Interviewer: The target is a bacterial GIY-YIG domain-containing protein: MVRQRSWSVYLVRCGDGALYTGITTDVSRRFAQHQQNGGKGAKYLRGKGPLQIVFKKEIGRRGLALRIERKIKRLSKGRKEELIEQDDMIKHMVTQAKEEPGSLACRA

The starting nanobody, numbered sequentially along its chain, is: QWQLVESGGGLVQAGGSLRLSCTASGFTVSNHQSAWYRQTAGNEREWVAFIKTSGSTAYAKSVKGRFTISRDNAKNTVYLQMNSLKPEDTAVYYCATNRKDSRGNYYLHWGQGTPVTVSS

Backbone model:
């Protein structure tokens, strides 16, 4: 029985217009946690409702998903808006992240 | 085939009003979250408002109190009522609806846009 799950990156539009970036193996469950008044959702998102998922992309291994998340979090708000507008931006980011030294170790 | 067709854009003087329409075909719009975005030349698209399936709404700070998003389920149409328009509201306005592909990825499905020009 395979216990490892595929990781996804996702973006949430907050009620104030901000974009939140996260990774998870179960976006539906994680988003439900963000929408509830409990302690399980991200602290940043508390009081920021209503929330809308505007982007989700299955990435794969956790390490790659973490690299993608970091790249997205470093983007300006305007560049994050481009990401949800255009399919090819995430594809290029995934390709670049696979070519980084940590990824290249598996090729060599 | 999902299509979103925006209409109602045009030229209006500052202080005026316009109502934008976004008519959906190929799916039932009330089963999805919908949003309005706008874009000026050389810039990224800016979020304006969204409406959830529940009817809950949210607005960008720059339009709150002036713009209202709504939905008419019988006409399969989402609206953006724009009041007290300012020259800064000049943009191409796009309708967007959340879509899930067969692999469970989420993306926005976009309309073609309708231009709005607000003159001073």
């Amino acid at each position: 029985m395979v216990r490892q799950r595929s990781w996804s990156v996702y973006l949430v539009r907050c009620g104030d217009g901000a974009l939140y970036t996260g990774i998870t193996t179960d976006v539906s469950r994680r988003f439900a946690q963000h929408q509830q008044n409990g302690g399980k959702g991200a602290k940043y998102l508390r009081g920021k409702g209503p929330l809308q998922i505007v982007f989700k992309k299955e990435i794969g291994r956790r390490g790659l998903a973490l690299r993608i998340e970091r790249k997205i979090k470093r983007l300006s708000k305007g560049r994050k808006e481009e990401l949800i507008e255009q399919d090819d931006m995430i594809k290029h980011m995934v390709t670049q992240a696979k070519e980084e030294p940590g990824s290249l170790a598996c090729r060599a | 085939q999902w299509q979103l067709v925006e209409s109602g854009g045009g030229l209006v003087q500052a202080g005026g009003s316009l109502r934008l329409s976004c008519t959906a075909s190929g799916f039932t719009v009330s089963n999805h979250q919908s949003a309005w975005y706008r874009q000026t030349a050389g810039n990224e698209r800016e979020w304006v408002a969204f409406i959830k399936t529940s009817g809950s709404t949210a607005y960008a700070k720059s339009v709150k109190g002036r713009f209202t998003i709504s939905r008419d389920n019988a006409k399969n149409t989402v609206y953006l009522q724009m009041n007290s328009l300012k020259p800064e509201d000049t943009a191409v306005y796009y309708c967007a609806t959340n879509r899930k592909d067969s692999r469970g990825n989420y993306y926005l499905h976009w309309g073609q846009g309708t231009p709005v020009t607000v003159s001073s």

All structures and binding outcomes here are computed predictions, not measurements.

The first trial is Gln33→Ser/Asn98→Trp in the binder. What happens?

Designer: Gln33 in CDR1 rests against target Gln52, and Asn98 in CDR3 hydrogen-bonds to the backbone of target Ile53. Predicted affinity falls sharply, and no reliable pose emerges. Disturbing neighbouring contacts along one target strand may be responsible.

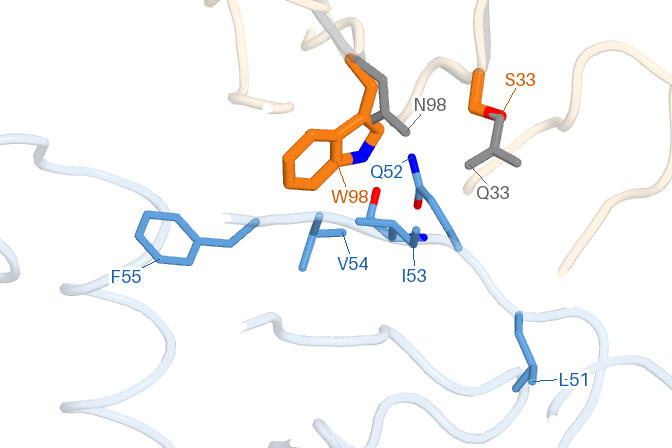
Gln33→Ser/Asn98→Trp near target Gln52 and Ile53, with old side chains gray, new ones orange and target residues blue. These views use one predicted model apiece and draw its polar contacts as dashes; the description keeps to bonds found in a majority of the models.

Interviewer: What about Tyr59→Phe/Gly104→Ala?

Designer: Tyr59 in CDR2 grazes target Gly15, while the backbone of Gly104 in CDR3 hydrogen-bonds to target Lys56. The pair is expected to hurt badly, leaving the binder's placement uncertain. The loop may need glycine's flexibility, though either replacement could be at fault.

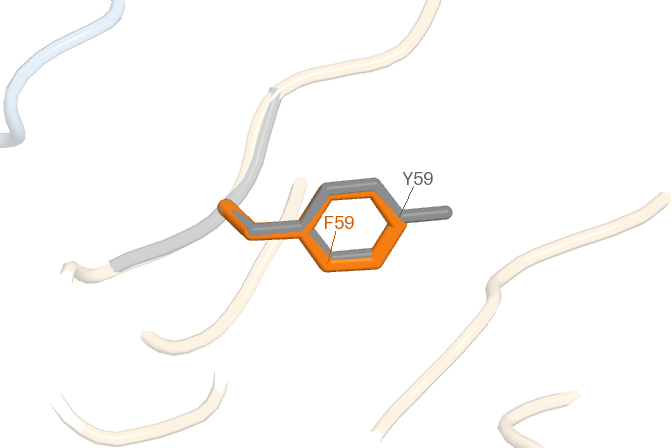
Tyr59→Phe, with no target residue close enough to draw.

Interviewer: How does Tyr106→Pro/Tyr107→Phe fare in CDR3?

Designer: Tyr106 lies against target Ile53, Phe55 and Lys56, sharing a backbone hydrogen bond with that lysine. Tyr107 has no steady contact. Predicted affinity is essentially unchanged, so the starting design stays. Proline cannot donate a backbone hydrogen bond, and the pose shifts: Pro106 meets target Arg13 and Gly17, and Phe107 brushes target Pro50. New contacts from binder Gln33, Glu44 and Arg45 may compensate.

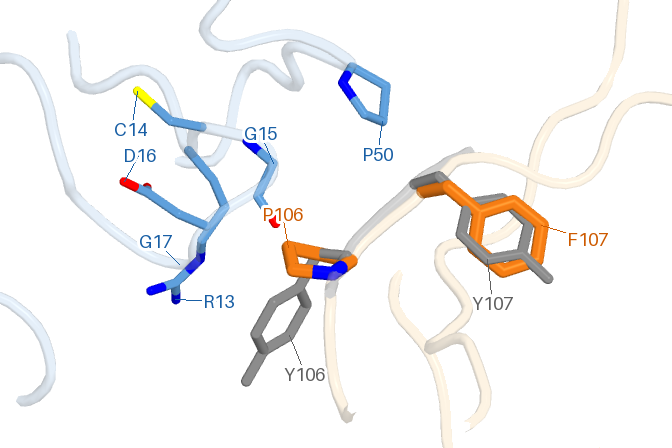
Tyr106→Pro/Tyr107→Phe near target Arg13, Gly17 and Pro50.

Interviewer: And Phe50→Leu/Tyr107→His?

Designer: Phe50 in CDR2 nestles among target Arg13, Pro50, Leu51 and Gln52, whereas Tyr107 lacks a regular partner. The modelled interface deteriorates, with no dependable pose. Leucine may cover that patch less well than a flat ring does.

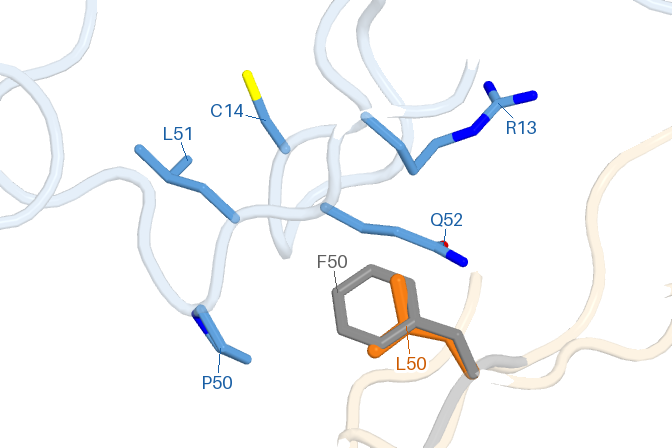
Phe50→Leu beside target Arg13, Pro50, Leu51 and Gln52.

Interviewer: What does Gln33→His/Phe50→Trp do?

Designer: Both original residues touch target Gln52, with Phe50 also covering the adjoining patch. Predicted affinity falls steeply. The new contacts are uncertain, but two bulkier rings might crowd that glutamine.

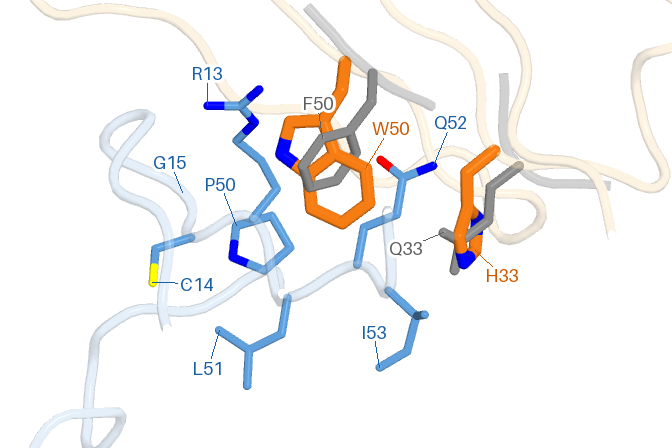
Gln33→His/Phe50→Trp near target Arg13, Pro50 and Gln52.

Interviewer: What comes of Phe50→Asn/Asn98→Ser?

Designer: This replaces the ring against target Arg13 and Pro50, along with the residue bonded to target Ile53. The modelled interface deteriorates severely, and the binder finds no convincing position. A small polar amide is probably a poor substitute for aromatic packing.

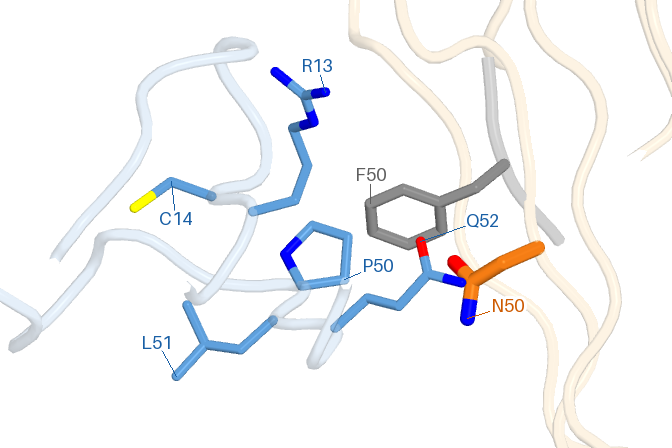
Phe50→Asn beside target Arg13, Pro50 and Gln52.

Interviewer: And Phe50→Tyr/Lys52→Arg?

Designer: Next to Phe50's patch, CDR2's Lys52 hydrogen-bonds to target Gln35 and the backbone of target Leu51. These conservative replacements are expected to hurt. No trustworthy pose shows why, though the added hydroxyl or larger charged group might fit poorly.

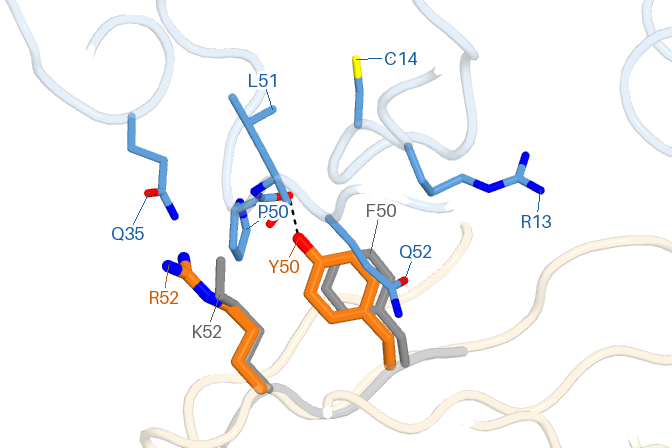
Phe50→Tyr/Lys52→Arg near target Gln35, Pro50 and Leu51.

Interviewer: What about Phe50→Val/Lys52→Glu?

Designer: The same two residues change, both originally contacting target Leu51. Predicted affinity falls, and the pose is unresolved. Every trial replacing Phe50 has lost ground, suggesting that phenylalanine suits this site, although none changes it alone.

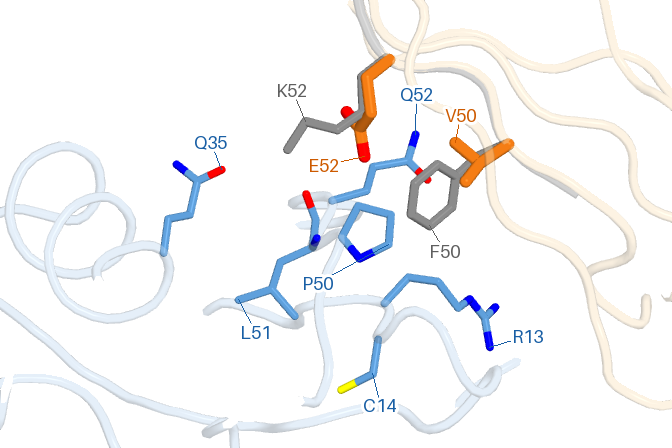
Phe50→Val/Lys52→Glu near target Arg13, Gln35 and Leu51.

Interviewer: How does Gln33→Thr/Asn105→Gln turn out?

Designer: Gln33 contacts target Gln52, while Asn105 in CDR3 leans on target Lys57 and hydrogen-bonds to the backbone of target Glu58. The combination is expected to hurt greatly, and gives no clear pose. Both positions stay polar, so side-chain length may matter.

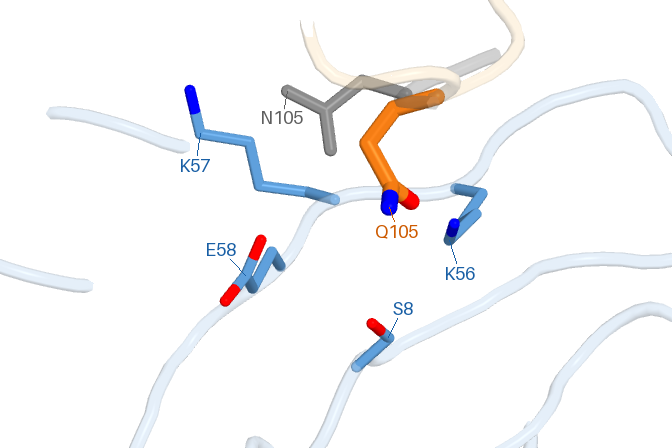
Asn105→Gln beside target Lys56, Lys57 and Glu58.

Interviewer: And Asn98→Thr/Tyr107→Arg?

Designer: Asn98 bonds to the target's Ile53 backbone, and Tyr107 has no lasting contact. Predicted affinity rises, making this the best design so far. Thr98 only skims target Gln52 and Ile53, but Arg107 lies against target Asp87 and forms a salt bridge with it. That charge pairing probably drives the gain, and both replacements carry forward.

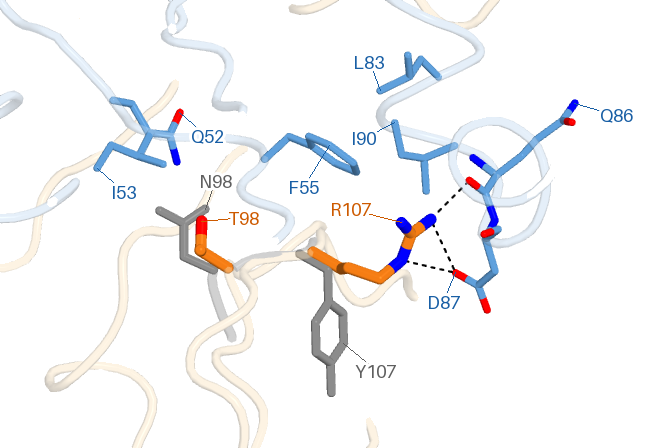
Asn98→Thr/Tyr107→Arg near target Gln52, Ile53 and Asp87.

Interviewer: From that design, what does Ala35→Ile/Tyr59→Lys do?

Designer: Ala35 in CDR1 lightly touches target Gln52, as Tyr59 does target Gly15. The modelled interface deteriorates drastically, without a reliable pose. Such faint contacts explain little, though isoleucine might be too bulky for alanine's space.

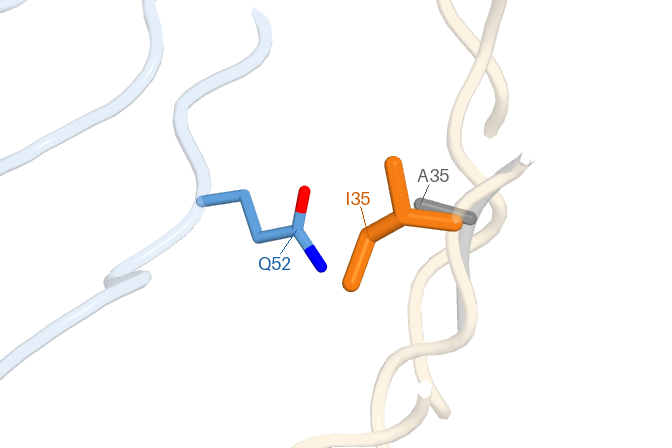
Ala35→Ile beside target Gln52.

Interviewer: What about Lys52→Leu/Ser56→Ala in CDR2?

Designer: Lys52 hydrogen-bonds to target Gln35 and Leu51, and Ser56 just reaches target Pro50. The modelled interface improves greatly, and both replacements join the best design so far. Leu52 fits against target Leu51 and Gln52, and Ala56 against target Pro50. At target Ile53, binder Gln33 gains a backbone hydrogen bond and Thr98 packs more closely. Nonpolar groups seem to suit this proline and leucine loop, perhaps because burying a charged lysine costs more than its hydrogen bonds repay.

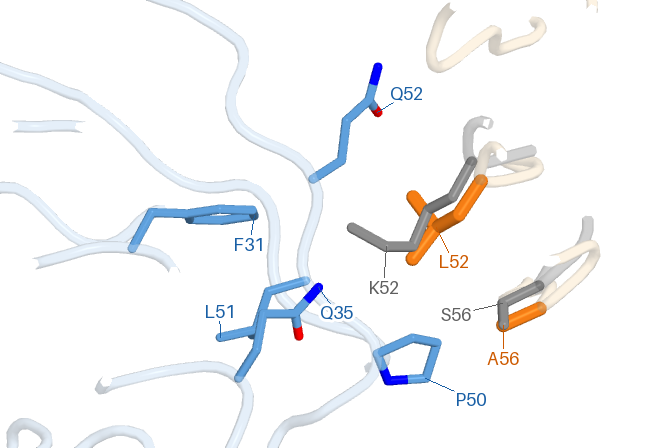
Lys52→Leu/Ser56→Ala near target Pro50, Leu51 and Gln52.

Interviewer: How does Ala58→Met/Arg107→His compare with that?

Designer: Ala58 in CDR2 sits against target Gly15 and Pro50. Arg107 now touches target Phe55 and bonds to the target's Gln86 backbone, besides pairing with Asp87. Predicted affinity falls a long way, and the pose becomes doubtful. Methionine may overfill a tight spot, while the shorter, mostly neutral histidine is unlikely to keep the salt bridge.

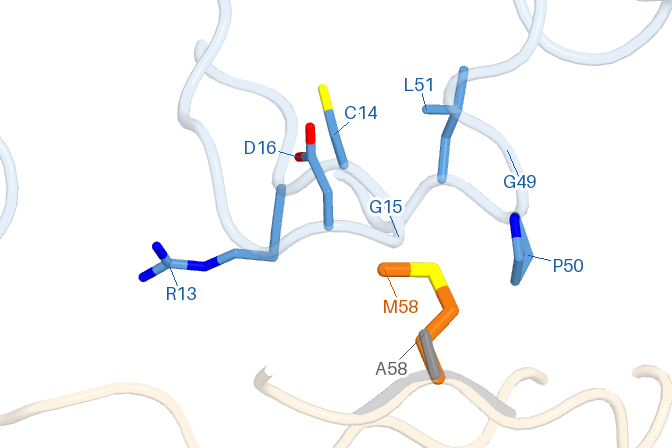
Ala58→Met near target Gly15 and Pro50.

Interviewer: And Ala58→Gly/Arg107→Tyr?

Designer: This removes the methyl group against target Gly15 and Pro50, and the charge facing target Asp87. It is expected to hurt substantially. Gly58 hardly reaches its neighbours, Tyr107 only grazes target Val54, and Thr98 loses its packing against target Ile53. Binder Phe50 and Tyr59 gain contacts with target Gly15, apparently too little to offset those losses.

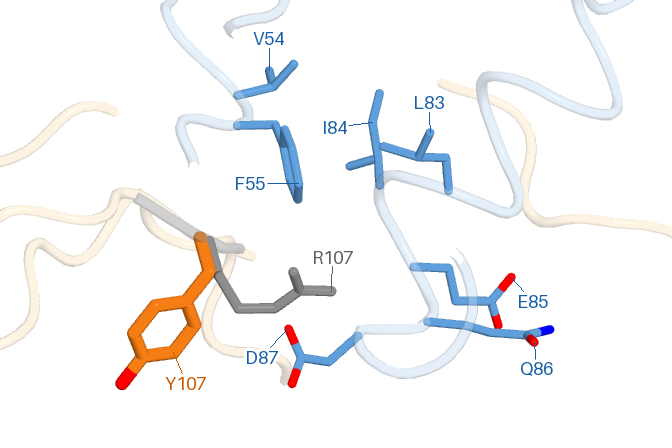
Arg107→Tyr near target Val54, Phe55 and Asp87.

Interviewer: What happens with Asn105→Asp/Arg107→Gly?

Designer: Asn105 contacts target Lys57 and Glu58, and Arg107 engages target Phe55, Gln86 and Asp87. Predicted affinity falls heavily. Asp105 keeps the old contacts and adds salt bridges to target Lys56 and Lys57, but Gly107 merely brushes target Val54. Losing arginine probably outweighs the new charge pairs, and aspartate's effect alone is unknown.

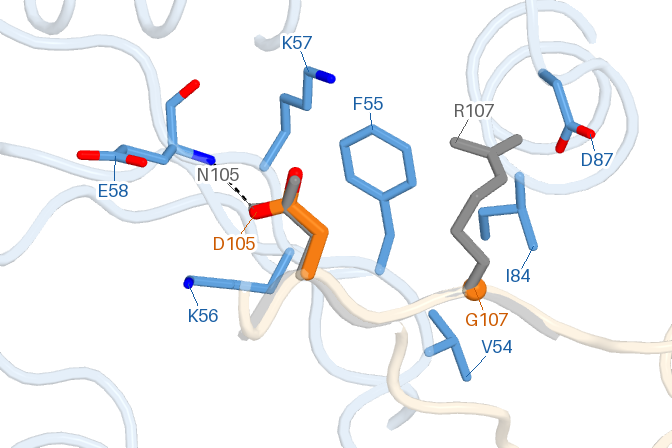
Asn105→Asp/Arg107→Gly near target Lys56, Lys57 and Asp87.

Interviewer: And Thr98→Lys/Tyr106→Met?

Designer: Thr98 now hydrogen-bonds to target Gln52 and the Ile53 backbone, while Tyr106 covers target Ile53, Phe55 and Lys56. The modelled interface deteriorates sharply. Lys98 touches target Ile53 without those hydrogen bonds, and Met106 keeps its backbone bond but loses target Phe55. Binder Gln33, Leu52 and Leu108 also lose contacts, although Arg107 gains bonds to the target backbone at Leu83 and Ile84. The fit along the target strand appears to loosen.

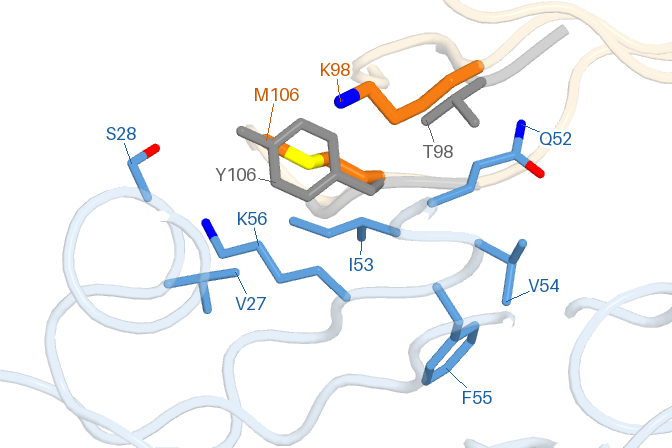
Thr98→Lys/Tyr106→Met near target Gln52, Ile53, Phe55 and Lys56.

Interviewer: Which design is best overall?

Designer: The one carrying Lys52→Leu/Ser56→Ala/Asn98→Thr/Tyr107→Arg, with a confidently modelled interface and predicted affinity far above the start: QWQLVESGGGLVQAGGSLRLSCTASGFTVSNHQSAWYRQTAGNEREWVAFILTSGATAYAKSVKGRFTISRDNAKNTVYLQMNSLKPEDTAVYYCATTRKDSRGNYRLHWGQGTPVTVSS

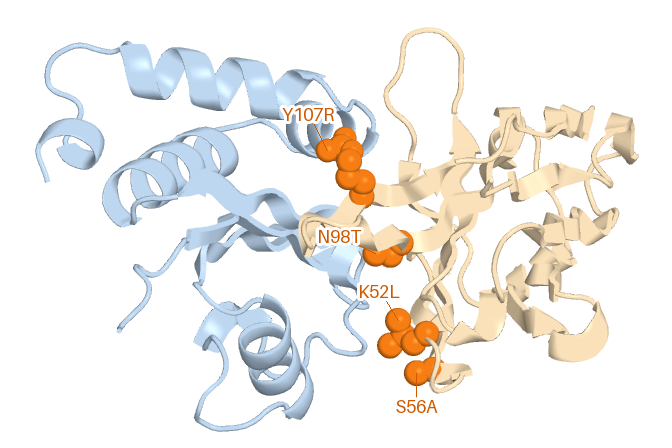
The whole final complex, with the target pale blue, the binder pale orange and side chains that differ from the start as orange spheres.

Interviewer: What does this target want from a binder?

Designer: The predictions favor a nonpolar CDR2 surface around target Pro50 and Leu51: phenylalanine at binder position 50, leucine at 52, and small alanines at 56 and 58.

Along the target strand from Gln52 to Glu58, they favor hydrogen bonds from binder Gln33, Thr98 and Asn105 and from the backbones of Gly104 and Tyr106, whose ring adds packing. Binder position 107 does best with a long, positive arginine reaching target Asp87. The framework contributes too, with Trp47 against target Arg13 and Arg45 paired with target Glu85, though neither is varied.

The predictions discourage replacing the binder's Phe50, Gln33 or Arg107, or adding bulk at positions 35, 58, 98 and 104. Because every trial pairs two replacements, these preferences for individual positions remain inferences.